# Nanobody variants against a Limosilactobacillus glycine cleavage system H protein

The starting design is a 125-residue nanobody (VHH) that sits against the glycine cleavage system H protein from Limosilactobacillus, with CDR3 lying along a target strand. Structures and changes in binding all come from computational prediction, not from laboratory measurement.

Target sequence: MRELANPWHQEYQGRVVVLSLTTEAQRILGPVEYWDLPEVGAKVVSNQPLIVVMAKWRYTDLTLPVNGTVVARNPRAVGWAERGATDWILRIECN

Starting design: QVQLVESGGGLVQAGGSLRLSCAASGFTLSNYHVAWFRRAPGKEREFVAAIPRPGDITYYADSVKGRFTISRDHAKNTVSLQMNSLRPEDTAVYYCAAGRDISLDDFDEDDMEYWGQGTRVTVSA

Numbering is sequential along each chain and follows no antibody scheme. In CDR3, Ile102 and Leu104 form backbone hydrogen bonds with target Tyr59 and Trp57, respectively. Binder Asp101 and Asp111 make salt bridges with target Arg58, and binder Asp105 and Asp106 with target Arg2. His33 in CDR1 and Pro52 in CDR2 rest against target Tyr59, while binder Arg53 meets target Val52.

## Ile102Trp

Ile102Trp, in CDR3, is strongly disfavored by the calculation. Isoleucine pairs its backbone with that of target Tyr59, whereas the tryptophan design cannot be placed reliably. The indole may be too bulky to let the backbones approach.

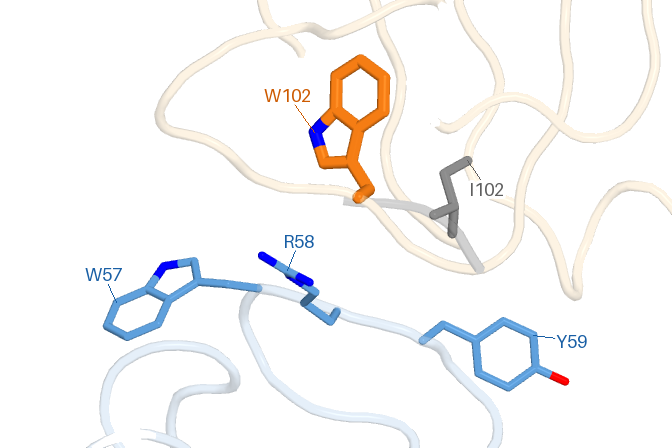
Ile102Trp is shown with the old side chain in gray, the new one in orange, and target Trp57, Arg58 and Tyr59 in blue. Here and below, any dashes link polar atoms that lie close in one sampled model; the discussion ignores those that don't recur across predictions.

## His33Pro

With His33Pro in CDR1, predicted affinity is higher, and this design becomes the current lead. Proline lies against target Tyr59, as histidine does. Elsewhere, binder Arg53 gains a salt bridge to target Asp36 and contact with Tyr59, binder Ile57 reaches target Trp80, and binder Asp111 loses its bridge to target Arg58. The compact ring may help indirectly, by letting CDR2 settle against the target.

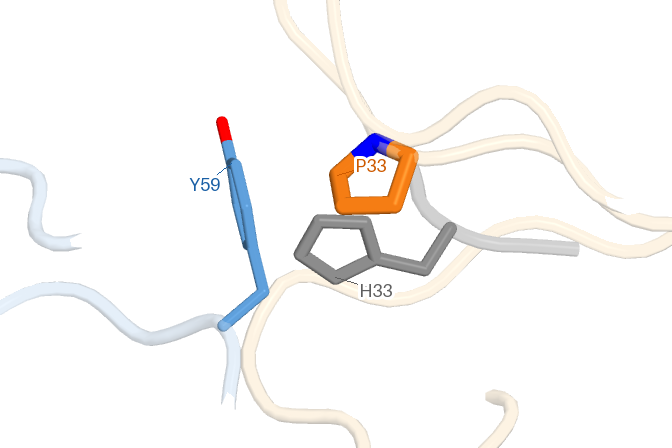
His33Pro is shown beside target Tyr59.

## Pro52Lys

The CDR2 edit Pro52Lys has a large negative predicted effect. Proline contacts the ring of target Tyr59, but with lysine the model finds no dependable binding arrangement. A charged amine is probably costly to bury beside this aromatic surface.

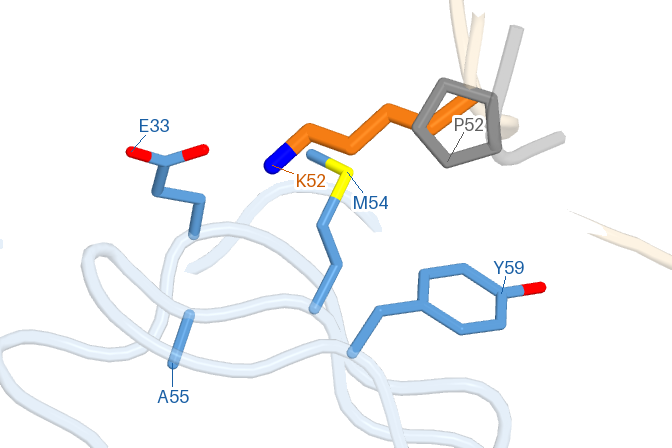
Pro52Lys appears with target Glu33, Met54, Ala55 and Tyr59.

## Pro52Leu

Pro52Leu makes the nanobody more likely to bind, by the model, and joins His33Pro in the current lead. Leucine keeps the contact with target Tyr59 and extends to target Met54. The contrast with lysine suggests that extra reach helps here when the side chain is nonpolar.

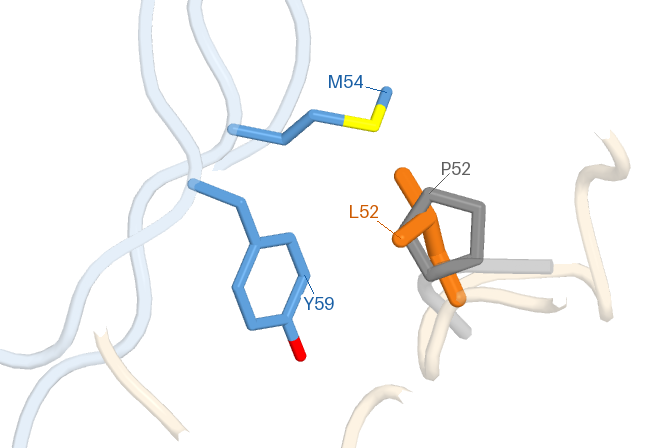
Pro52Leu is drawn with target Met54 and Tyr59.

## Asp101Val

Predicted affinity is much lower with Asp101Val in CDR3. Aspartate forms a salt bridge with target Arg58 and a hydrogen bond to target Thr60; valine touches both residues but can make neither bond. New contacts elsewhere, including those of binder Ser103 and Asp106 with target Arg2, apparently do not compensate.

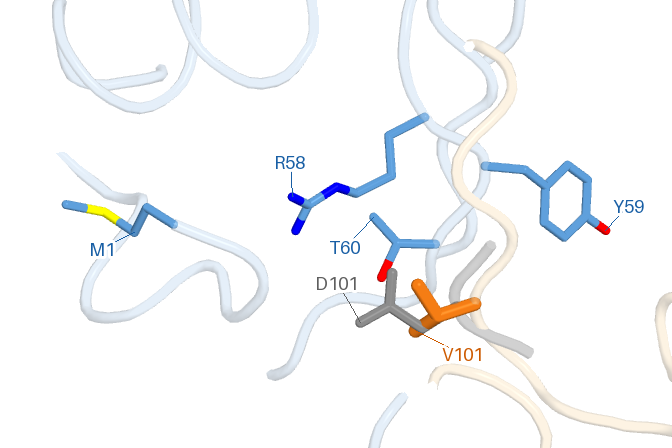
Asp101Val is shown among target Met1, Arg58, Tyr59 and Thr60.

## Pro33Phe

The calculation disfavors Pro33Phe in CDR1, so proline stays. Both side chains meet target Tyr59, and the contacts alone do not explain the difference. Since histidine also ranks below proline, small size or a constrained backbone may matter more than an aromatic ring.

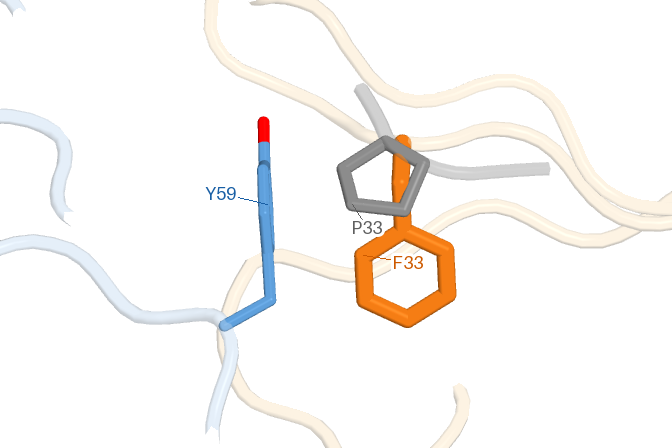
Pro33Phe appears next to target Tyr59.

## Asp101Asn

The predicted effect of Asp101Asn is negative, though milder than that of valine. Asparagine retains the hydrogen bond to target Thr60 and adds one to the backbone of target Asp61, but the salt bridge to target Arg58 is gone. Because the shape changes so little, the loss points to a role for the negative charge.

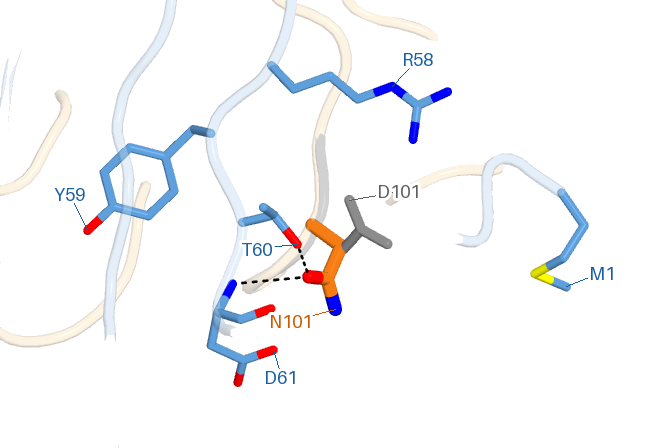
Asp101Asn is drawn with target Met1, Arg58, Tyr59, Thr60 and Asp61.

## Arg100Ile

A design carrying Arg100Ile in CDR3 is less likely to bind than the current lead, by the model. Arginine lies against target Asp61 and forms a salt bridge with it. Isoleucine remains in contact but offers the carboxylate only hydrocarbon, which plausibly accounts for the decline.

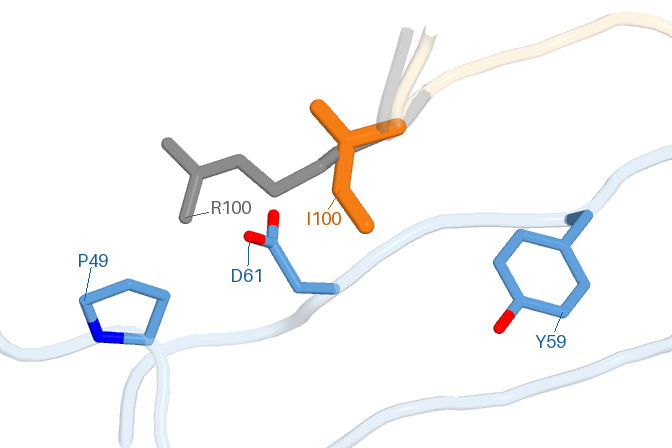
Arg100Ile is shown with target Pro49, Tyr59 and Asp61.

## Asp111Trp

Asp111Trp, late in CDR3, lowers predicted affinity sharply. In the current lead, aspartate touches target Met1. Tryptophan instead leans on target Arg2 and Arg58, and binder Pro54 loses contact with target Met54. Removing an acid near these arginines may be costly even without a direct salt bridge, and the added bulk may also shift the binder.

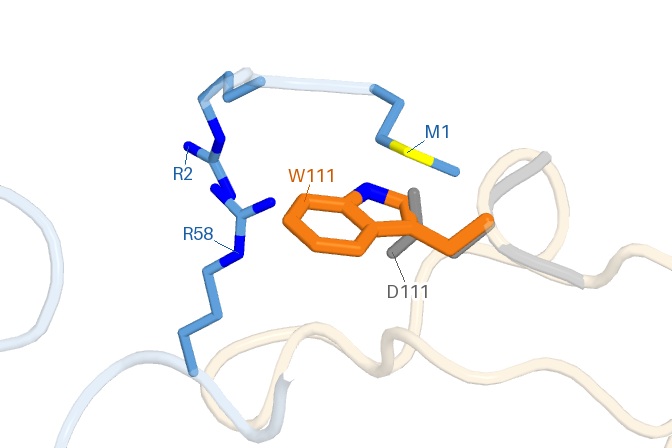
Asp111Trp appears with target Met1, Arg2 and Arg58.

## Pro54Tyr

Pro54Tyr, in CDR2, is favored by the calculation, and the current lead becomes His33Pro + Pro52Leu + Pro54Tyr. Proline contacts target Tyr34, Met54 and Tyr59. Tyrosine keeps both aromatic neighbors, gives up Met54, and reaches target Val52 and Asp36, forming a hydrogen bond to the latter. A broad ring with a polar tip seems well matched to this largely hydrophobic patch bordered by an acid.

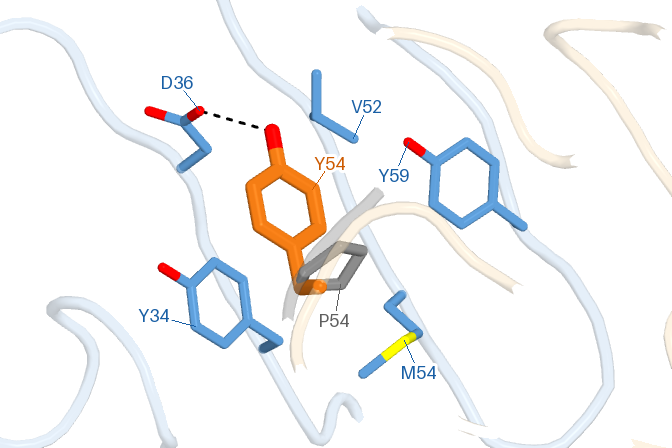
Pro54Tyr is shown with target Tyr34, Asp36, Val52, Met54 and Tyr59.

## Gly55Ile

At the next CDR2 position, Gly55Ile has a negative predicted effect. Glycine only grazes target Trp80. Isoleucine presses against target Met54 and Trp80, but binder Ile57 loses its own contact with that tryptophan. The new side chain may displace a useful neighbor, or strain a loop conformation that suits glycine.

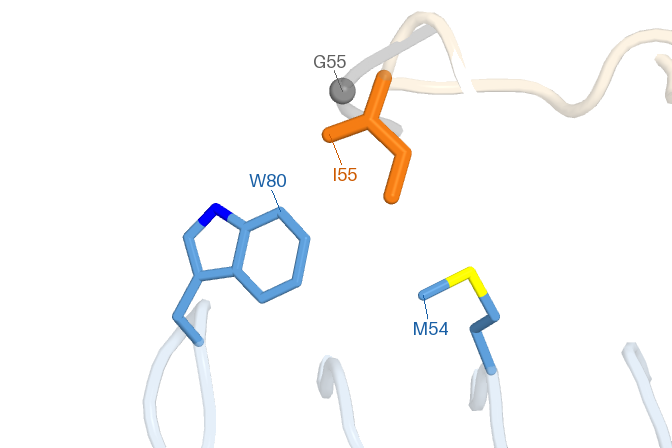
Gly55Ile is drawn beside target Met54 and Trp80.

## Tyr54Phe

Predicted affinity is essentially unchanged by Tyr54Phe, and the current lead keeps tyrosine. Phenylalanine covers the same target residues, Tyr34, Asp36, Val52 and Tyr59, and adds target Met54 while losing the hydrogen bond to Asp36. The ring therefore seems to supply most of the benefit, although the added contact could be offsetting the missing bond.

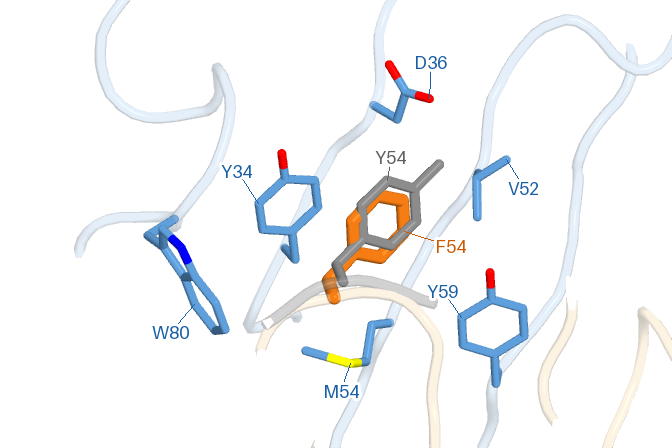
Tyr54Phe appears among target Tyr34, Asp36, Val52, Met54, Tyr59 and Trp80.

## Asp101Met

By the model, Asp101Met leaves the nanobody far less likely to bind. Methionine touches target Arg2, Arg58 and Thr60 without aspartate's salt bridge or hydrogen bond. The wider interface also adjusts: binder Tyr54 and Ile102 gain interactions with target Tyr59, while CDR2 loses contacts with target Met54 and Trp80 and its salt bridge to Asp36. A flexible nonpolar chain appears no better a substitute than valine.

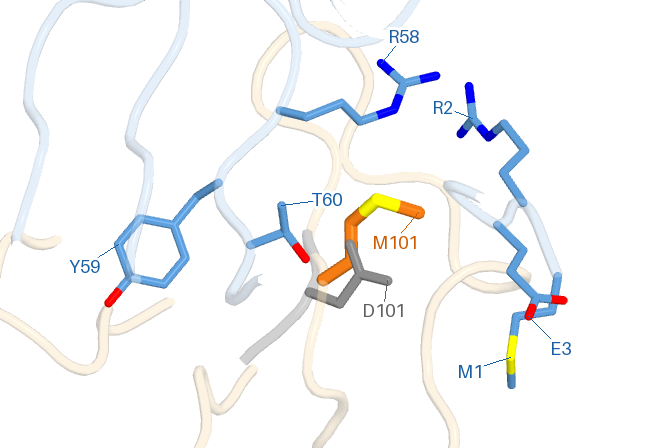
Asp101Met is shown with target Met1, Arg2, Glu3, Arg58, Tyr59 and Thr60.

## Tyr54Asp

The calculation strongly disfavors Tyr54Asp in CDR2. Where tyrosine spans target Tyr34, Asp36, Val52 and Tyr59, aspartate holds no consistent contact with the target. Loss of the ring, perhaps combined with repulsion from target Asp36, is the likely cause.

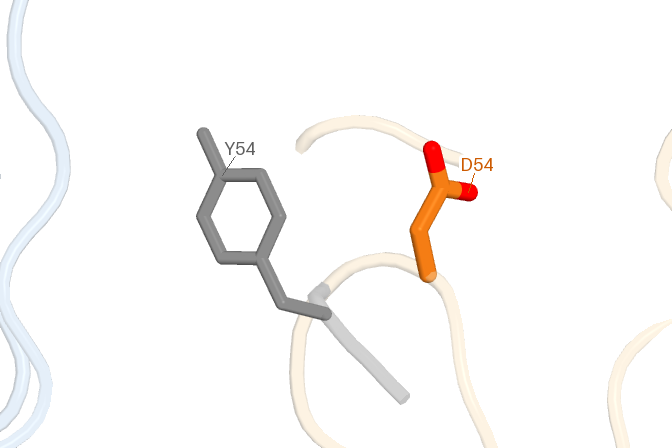
Tyr54Asp is shown with the old binder laid onto the new pose, and no target residue is near enough to be drawn.

## Asp101Ile

For Asp101Ile, the predicted effect is large and negative. Isoleucine sits against target Met1, Arg58 and Thr60 but forfeits aspartate's polar bonds, and binder Arg53 loses its salt bridge to target Asp36. It resembles valine and methionine in this respect, supporting the view that nonpolar contact cannot replace the carboxylate.

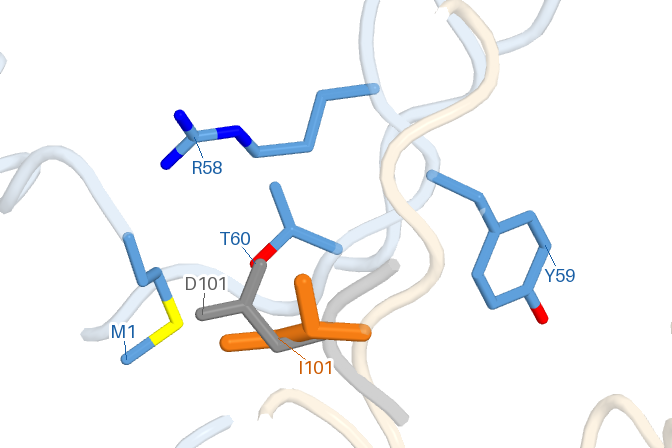
Asp101Ile is drawn with target Met1, Arg58, Tyr59 and Thr60.

## Leu104Phe

Leu104Phe in CDR3 gives a much lower predicted affinity. Leucine fits against target Trp57, Arg58 and Tyr59 while its backbone bonds to that of Trp57. With phenylalanine, the nanobody's placement becomes uncertain, so new contacts cannot be assigned. The wider, flat ring may not fit where the branched chain does.

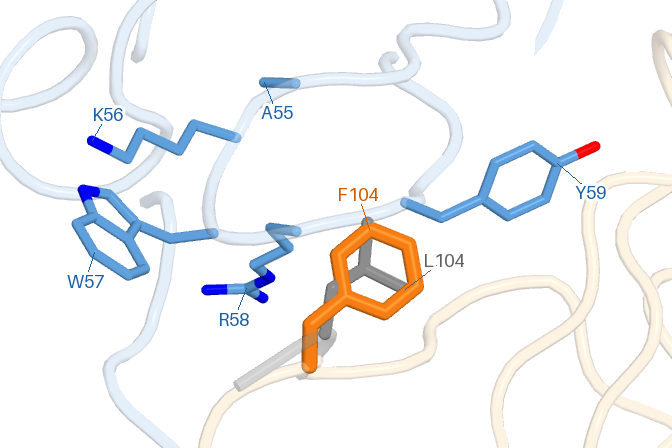
Leu104Phe appears with target Ala55, Lys56, Trp57, Arg58 and Tyr59.

## Arg100Lys

Arg100Lys is disfavored by the calculation relative to the current lead. Arginine forms a salt bridge with target Asp61, whereas lysine only brushes target Tyr59, Thr60 and Asp61. Together with the isoleucine design, this suggests that the site needs the reach and hydrogen-bonding geometry of arginine as well as its charge.

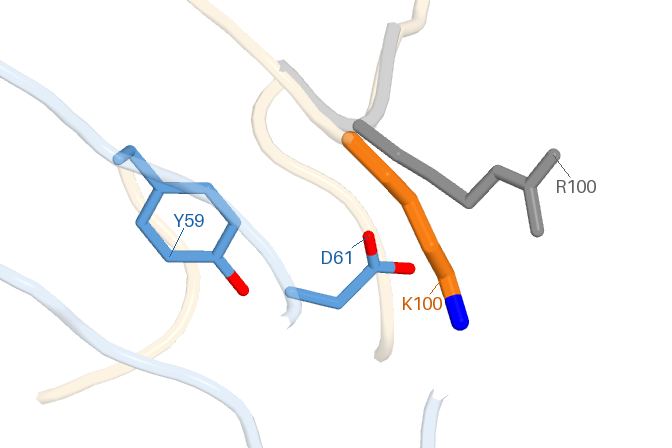
Arg100Lys is shown beside target Tyr59 and Asp61.

## His33Pro + Pro52Leu + Pro54Tyr

The best design of the series is His33Pro + Pro52Leu + Pro54Tyr. Its predicted affinity is much higher than that of the starting design, and its interface is modelled with confidence.

Final design: QVQLVESGGGLVQAGGSLRLSCAASGFTLSNYPVAWFRRAPGKEREFVAAILRYGDITYYADSVKGRFTISRDHAKNTVSLQMNSLRPEDTAVYYCAAGRDISLDDFDEDDMEYWGQGTRVTVSA

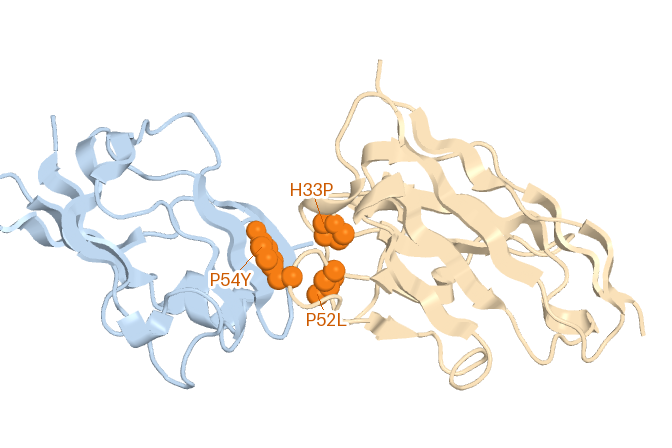
The whole final complex is shown with the target in pale blue, the binder in pale orange, and side chains that differ from the start as orange spheres.

Against this target, the predictions favor a CDR3 that pairs its backbone with target Trp57 and Tyr59 and matches the nearby charges. That means branched aliphatic side chains at binder Ile102 and Leu104, Asp101 facing target Arg58 and Thr60, and Arg100 reaching target Asp61. Aspartate is also preferred to tryptophan at binder position 111.

In the other loops, the predictions favor proline at binder position 33 against target Tyr59, leucine at 52 against target Met54, and tyrosine or phenylalanine at 54 over target Tyr34, Val52 and Tyr59. Binder Arg53 pairs with target Asp36, and binder Gly55 appears to leave room for its neighbor Ile57 to meet target Trp80.

The calculation argues against large aromatic rings at binder positions 102 and 104, nonpolar replacements for Asp101, lysine at 52 and aspartate at 54. Even conservative edits carry a predicted cost when they remove the salt bridges at positions 100 and 101, so touching more of the target is no substitute for matching its chemistry.